# Side-chain preferences at the interface between a nanobody and a DUF465 protein

The starting design was a 122-residue nanobody (VHH) modelled with its three complementarity-determining regions (CDRs) against a helical surface of the target, a DUF465 domain-containing protein from an Alphaproteobacteria bacterium. All structures and binding effects described here were inferred by computation rather than observed.

Target sequence: MNAEREHKHLAQTDRHIAELKKDIARQWQIIEELSMGGQPLHEAISMLRLLKDHLRIMERHRQSILDELRSDRA

Starting nanobody: QVQLAESGGGLVQAGGSLRLSCAASGRTDGLIQEGWFRQAPGKERDFVAGIYVLSGSTYYADSVKGRFTITRDNYKNTLYLQMDSLKPEDTAVYYCKGEAIDLGSPTSSDVWGQGTLVTVSS

Here is the predicted structure of the unmutated complex.
Amino acid sequence: MNAEREHKHLAQTDRHIAELKKDIARQWQIIEELSMGGQPLHEAISMLRLLKDHLRIMERHRQSILDELRSDRA
Amino acid sequence: QVQLAESGGGLVQAGGSLRLSCAASGRTDGLIQEGWFRQAPGKERDFVAGIYVLSGSTYYADSVKGRFTITRDNYKNTLYLQMDSLKPEDTAVYYCKGEAIDLGSPTSSDVWGQGTLVTVSS
């Protein structure tokens, strides 16, 4: 395993995680605005679920990269 | 699962004050808003005050504006109702309510506390 490639994957993964966290924060704002307006929440909650599921996947991927970097592989 | 527990109810004379607390526990990261409701004997459960968790925006029933103040400690996940200038008409069981989402469901749901009795004597 090339350690340079794994560091590049870690950086890419961190960038995607940061963007997902921003999207999740924005989705919470949308949900609050809909609630204030007495609007249906169903679609907005489904989107929040999708974003959080994606974040969990990316966080597990990040951990896998860290585990590889900590091994004796070069 | 969110669980709500009220405290602080009691007997107070007209013109007095009380502070109610509502502690939220469990999966509190799904709370969108919280509020206080009350039910007087023989009456329907009525809205008192509400607060949105993210923005902190508050709203009140006309009958309590200027006398009651809703606040929330987002660190402790605890909702408060400061009740001043109490009247006999404020006598009721006060309930804490939360609107929460669970990512296993595409809908929000209401959660209620068990209630705390406030009696205002003349």

Residues are numbered sequentially along each chain, without an antibody numbering scheme. In CDR1, I32 lay against target I31 and Q33 hydrogen-bonded to target S35. In CDR2, Y52 covered target E32, S35 and M36, while L54 rested on target Q29. Target E32 also formed hydrogen bonds with the backbone of L54 and with both the backbone and side chain of S55.

In CDR3, E99 hydrogen-bonded to target S35, I101 sat against target W28 and I45, and P106 met target H42. L103 lay along target L48, R49 and K52, with its backbone bonded to R49. Each mutant was built from and compared with the incumbent, the best design up to that point.

## CDR3 and the surface from target W28 to K52

Upon the paired change L31→F/I101→Y, the complex was predicted to form far less readily. L31 in CDR1 had made no consistent contact, whereas I101 had occupied the nonpolar surface of target W28 and I45. The mutant could not be placed reliably on the target. A larger, hydroxyl-bearing ring may have fitted that surface poorly, although the two changes were not separated.

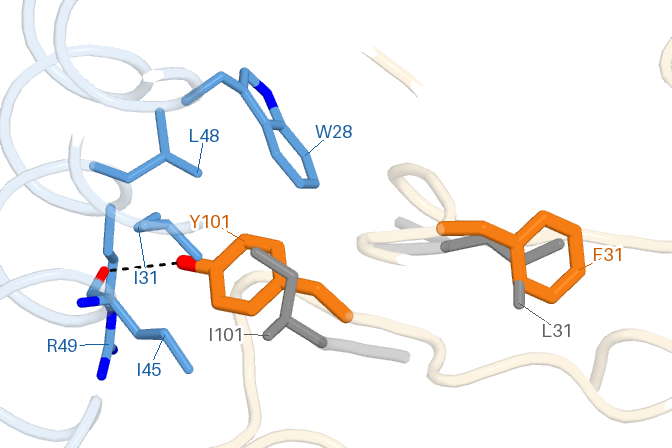
The L31→F/I101→Y changes near target W28, I31, I45, L48 and R49, with old side chains in gray, new ones in orange and target residues in blue. Here and below, any dashes link polar atoms that lie close in one sampled model; the discussion ignores those that don't recur across predictions.

The change L103→V greatly weakened predicted affinity. Leucine had reached target L48 and the long side chains of R49 and K52, but no dependable binding mode emerged with valine. Being shorter and branched nearer the backbone, valine probably could not cover the same surface.

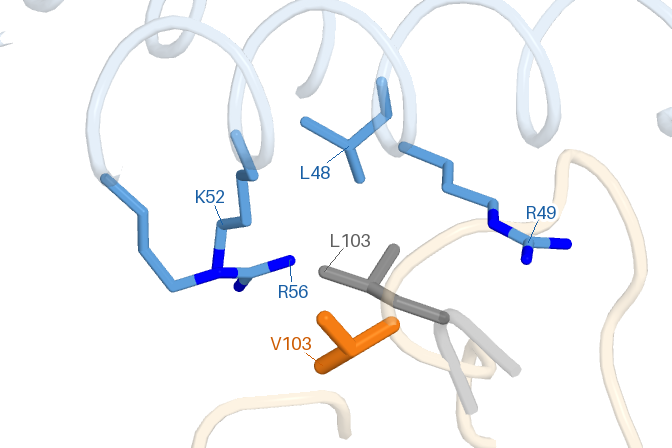
The L103→V mutant laid onto the earlier design's pose, with target L48, R49, K52 and R56.

With T107→I, also in CDR3, binding was expected to be poorer. Threonine had only grazed target I45, yet its hydrophobic replacement left the nanobody's placement uncertain. So marginal a contact did not explain the result, and the starting design remained the incumbent.

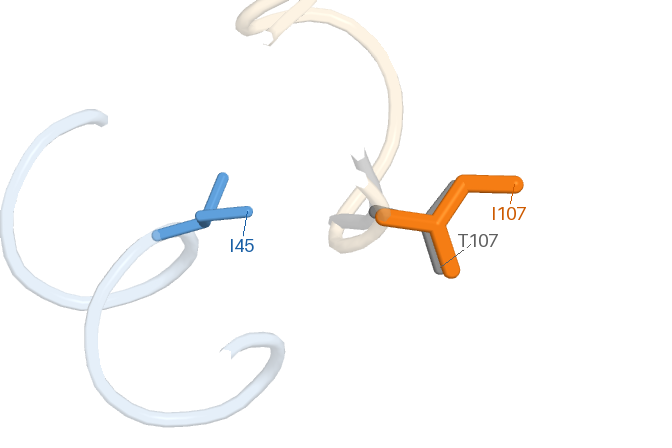
The T107→I change beside target I45.

## CDR1 and CDR2 around target S35

Upon the change Q33→R, the modelled complex formed more readily, and this mutant became the incumbent. The glutamine's hydrogen bond to target S35 gave way to a glancing contact, and binder L103 no longer rested on target K52. Arginine added length and positive charge near a helix bearing acidic residues, but the contacts themselves did not account for the gain.

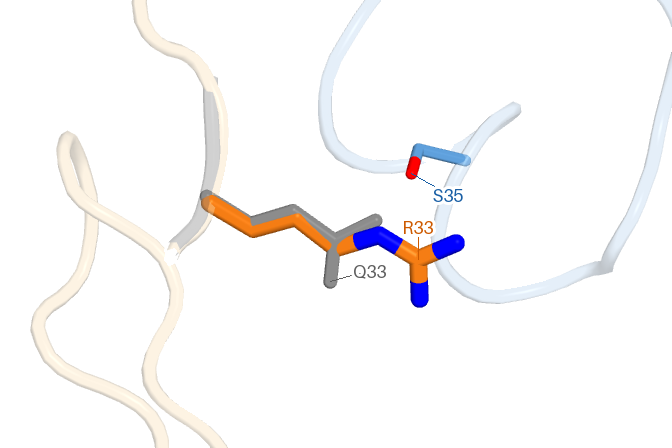
The Q33→R change beside target S35.

The change Y52→G sharply lowered predicted affinity. In the incumbent, the tyrosine lay over target E32 and M36, and without its side chain no convincing complex was obtained. Loss of the ring's packing was a plausible cause, perhaps compounded by the flexibility that glycine gives a loop.

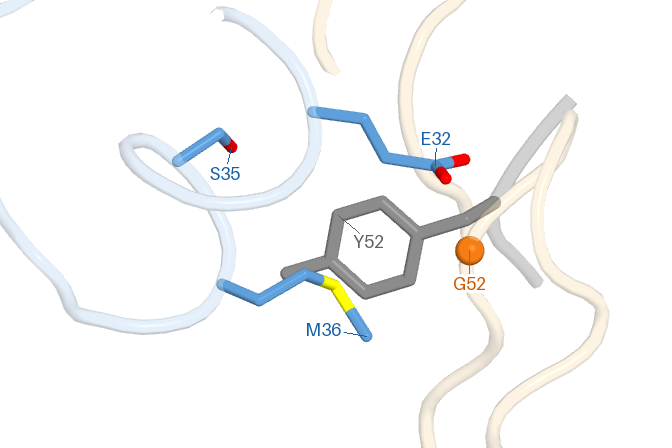
The Y52→G change with target E32, S35 and M36.

When D29→N/Y52→Q was introduced, binding was expected to be far poorer. D29 in CDR1 had merely brushed target W28, while Y52 had covered target E32 and M36. The mutant had no well-defined position on the target. A flexible, polar glutamine seemed a poor substitute for the ring, though removing the charge at position 29 may also have mattered.

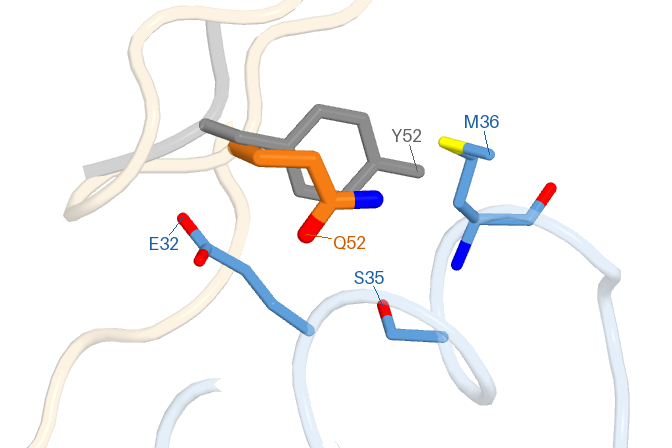
The Y52→Q change with target E32, S35 and M36.

## Loop backbones at target H42, E32 and R49

Upon the change P106→A in CDR3, the complex was predicted to form more readily, and alanine was carried forward alongside R33. Proline had rested on target I45 and S46 in the incumbent. Alanine kept those contacts, added packing against target H42 and bonded to that histidine through its backbone. Proline lacks an amide hydrogen and restricts the main chain, so its removal may have made the bond possible.

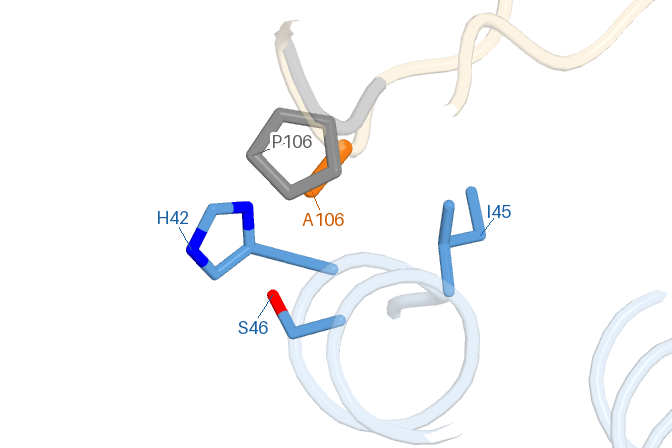
The P106→A change with target H42, I45 and S46.

The CDR2 change L54→K improved predicted affinity and was also retained. Lysine preserved the contact with target W28 and the backbone bond to target E32, but leaned on E32 in place of Q29. Elsewhere, binder Y52 gained hydrogen bonds to target S35 and the backbone of M36, and binder L103 regained target K52, while binder I32 left target W28. Lysine may have suited the site by offering a hydrocarbon stem to the tryptophan and a positive charge near the glutamate, although no salt bridge appeared.

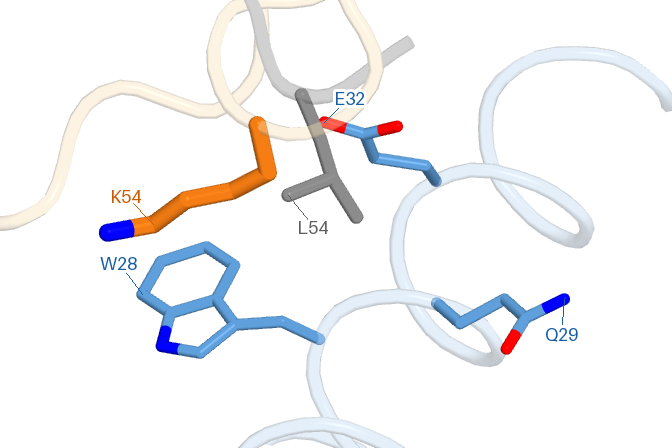
The L54→K change with target W28, Q29 and E32.

With G104→N in CDR3, binding was expected to be poorer. The backbone bond from this position to target R49 survived, and binder I32 returned to target W28, but binder Y52 lost its hold on target S35 and its bond to the M36 backbone. The local contacts offered no explanation, though the added side chain may have shifted how the nanobody sat.

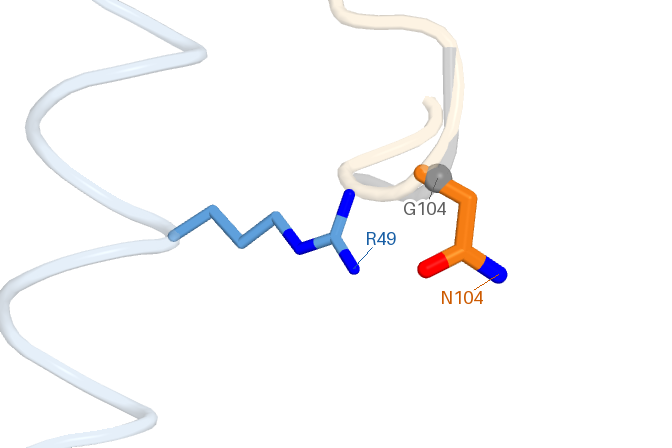
The G104→N change beside target R49.

Upon the reversion A106→P, the modelled complex formed less readily. Contact with target I45 and S46 persisted, while both the packing and the backbone bond at target H42 disappeared. This mirrored the earlier result and strengthened the inference that alanine helped by engaging the histidine.

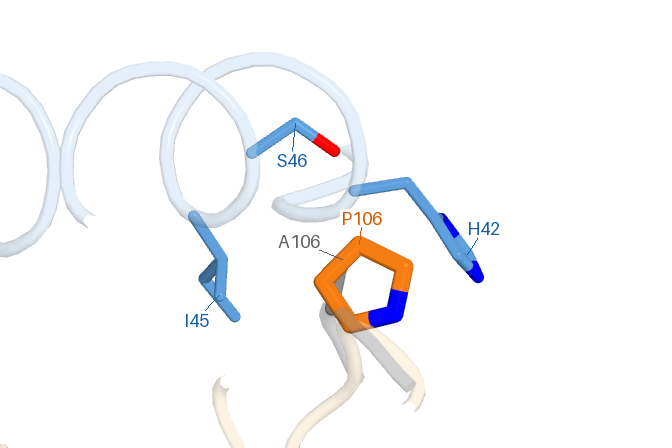
The A106→P change with target H42, I45 and S46.

## CDR1 and CDR2 along the target's E32 helix

The change V53→A in CDR2 weakened predicted affinity. Valine had scarcely met target E32, whereas alanine bonded to it through the backbone, and binder R33 gained a hydrogen bond to target S35. Binder Y52, however, lost both its bond and its packing at S35. The valine may have helped by supporting the loop around its aromatic neighbour.

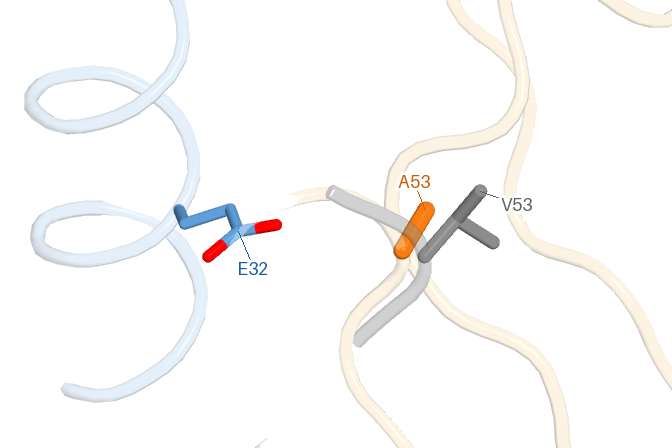
The V53→A change beside target E32.

When L31→F/I32→M was made in CDR1, binding was expected to be poorer. Position 31 lost its faint contact with target W28. At position 32, methionine kept target I31 but exchanged target E32 for S35 and L41, while binder Y52 lost S35 and its bond to the M36 backbone. The longer methionine may have competed with the tyrosine for space, but the phenylalanine could have contributed too.

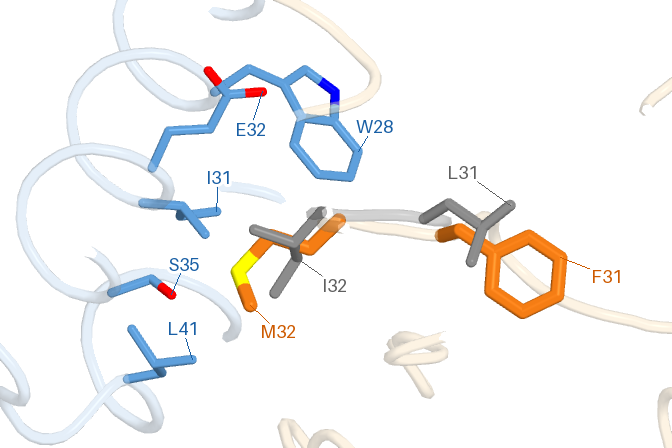
The L31→F/I32→M changes with target W28, I31, E32, S35 and L41.

Upon the change R33→H/Y52→V, the complex was predicted to form far less readily. R33 had been only lightly in touch with target S35, but Y52 had spanned target E32, S35 and M36 with packing and hydrogen bonds. No reliable arrangement was found for the mutant. This agreed with the earlier removals of the ring, without excluding an effect of the histidine.

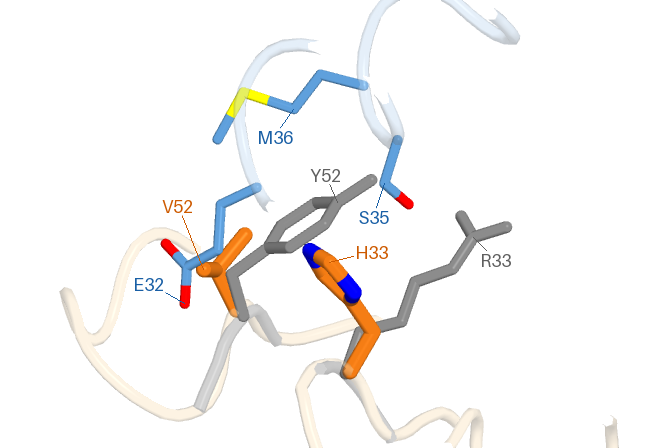
The R33→H/Y52→V mutant laid onto the earlier design's pose, with target E32, S35 and M36.

The CDR2 change S55→R reduced predicted affinity. Arginine kept the backbone bond to target E32 and packed against it, replacing the serine's hydroxyl bond with salt bridges to target E32 and E33 and a bond to the Q29 backbone. Binder I32 and R33 also gained contacts, with target W28 and S35 respectively. Yet binder Y52 again lost S35 and its bond to the M36 backbone, suggesting that charge pairing did not repay the disturbance caused by a large side chain.

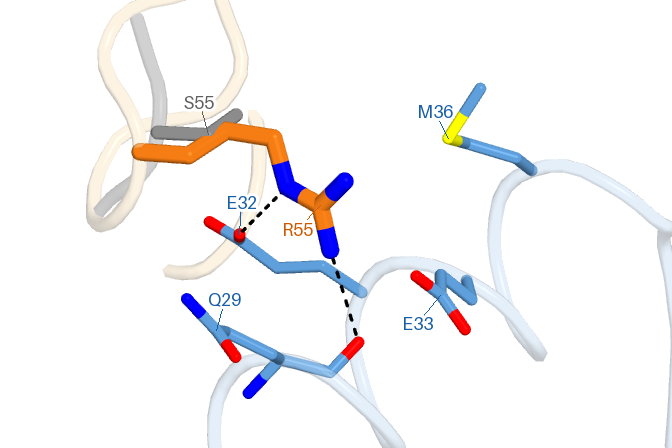
The S55→R change with target Q29, E32, E33 and M36.

With S55→H, binding was expected to be far poorer. Histidine lay against target E32 and kept the backbone bond, but did not replace the hydroxyl bond. Binder I32 and R33 made the same gains as before, and the binder V53 backbone bonded to E32, while binder Y52 lost its packing on E32 and its hydrogen bonds. Both substitutions thus pointed to a site suited to a small hydrogen-bond donor.

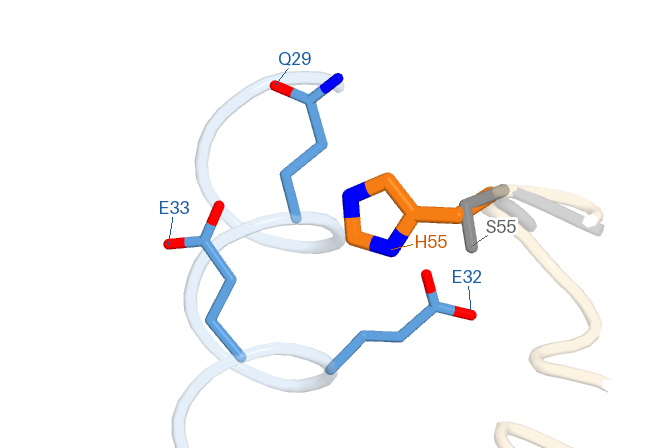
The S55→H change with target Q29, E32 and E33.

## The surfaces around target R49 and M36

Upon the CDR3 change G104→A/T107→N, the modelled complex formed about as readily, and the incumbent was kept. Alanine maintained the backbone bond to target R49, and asparagine skimmed target H42 and I45, where threonine had skimmed only I45. A methyl group at 104 and another polar residue at 107 appeared tolerable, at least together.

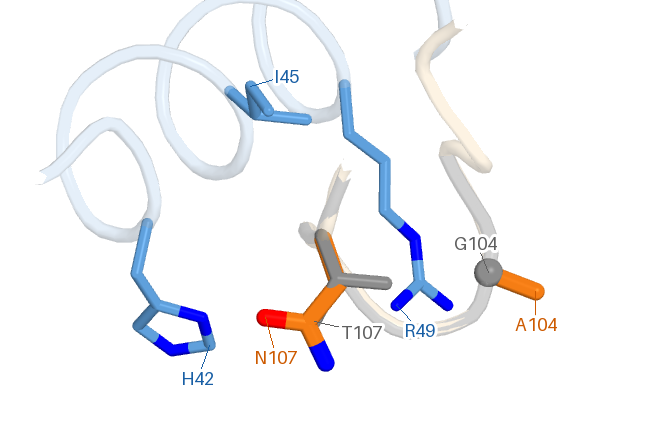
The G104→A/T107→N changes with target H42, I45 and R49.

The pair Y52→F/L103→W improved predicted affinity and gave a new incumbent. Tryptophan covered target L48, R49 and K52 as leucine had, while also reaching target W28 and bonding to R49 through its backbone. Phenylalanine stayed on target E32 and M36 but gave up the tyrosine's hydrogen bonds and its contact with S35. Binder R33 now lay against that serine and bonded to its side chain and backbone, whereas binder K54 and A106 lost packing on target E32 and H42 respectively. Either the broad indole or the rearrangement at S35 could have produced the gain, since neither change was tested alone.

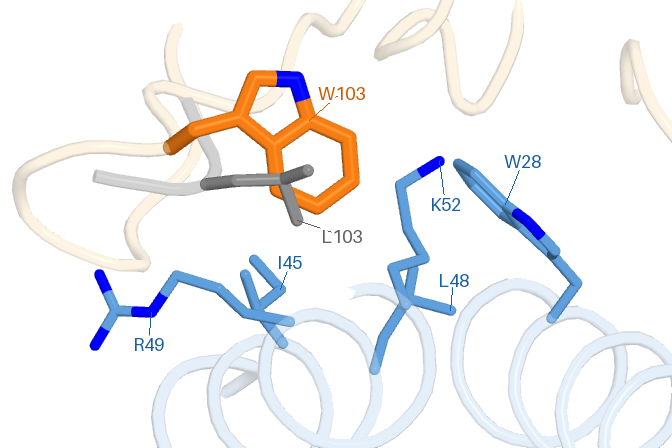
The L103→W change with target W28, I45, L48, R49 and K52.

When F52→I was made, binding was expected to be poorer. Isoleucine still touched target E32 and M36, but the backbones of binder K54 and S55 lost their bonds to E32, and binder R33 shifted its packing from target S35 to M36. Hydrophobicity alone seemed insufficient, perhaps because a flat ring positioned CDR2 for those backbone bonds.

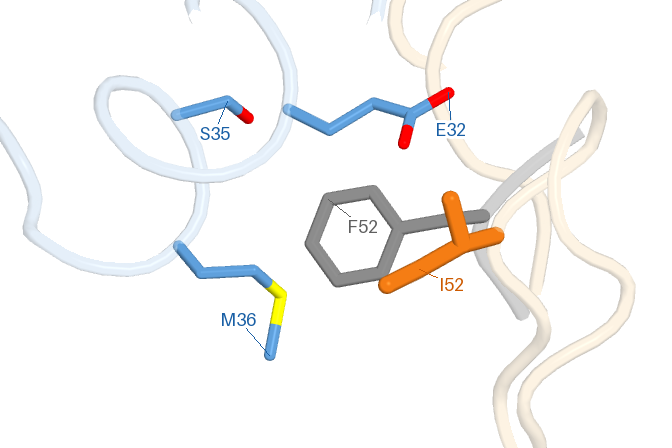
The F52→I change with target E32, S35 and M36.

## The interface as a whole

The best design carried Q33→R/Y52→F/L54→K/L103→W/P106→A. It was predicted to bind far better than the starting nanobody, and its interface was modelled with confidence.

Final nanobody: QVQLAESGGGLVQAGGSLRLSCAASGRTDGLIREGWFRQAPGKERDFVAGIFVKSGSTYYADSVKGRFTITRDNYKNTLYLQMDSLKPEDTAVYYCKGEAIDWGSATSSDVWGQGTLVTVSS

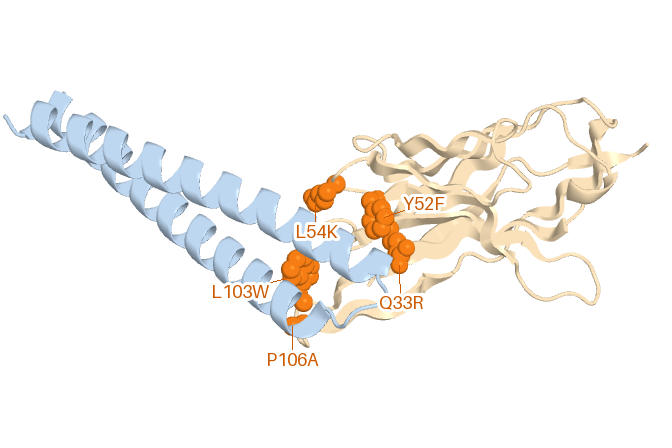
The whole final complex, with the target in pale blue, the binder in pale orange and the side chains that differ from the start as orange spheres.

Along the target helix from W28 to M36, the predictions favored an aromatic ring at binder position 52 over E32 and M36, with no need for a hydroxyl in the final context. They also favored lysine at 54 and a small serine at 55, both presenting their backbones to target E32, with valine kept at 53. Binder R33 and E99 supplied polar partners for target S35, while binder I32 and Y59 covered target I31 and M36 respectively.

In CDR3, the favored design placed isoleucine at 101 against target W28 and I45, and a large hydrophobic residue at 103 across target W28, L48, R49 and K52. Small residues at 104 and 106 accompanied backbone bonds to target R49 and H42, and position 107 remained polar.

The predictions argued against a nonaromatic residue at 52, a bulky one at 55, alanine at 53, valine at 103, asparagine at 104, proline at 106 and isoleucine at 107. New contacts, even salt bridges, were no assurance of better predicted binding when they unsettled the fit of CDR2 against the target helix.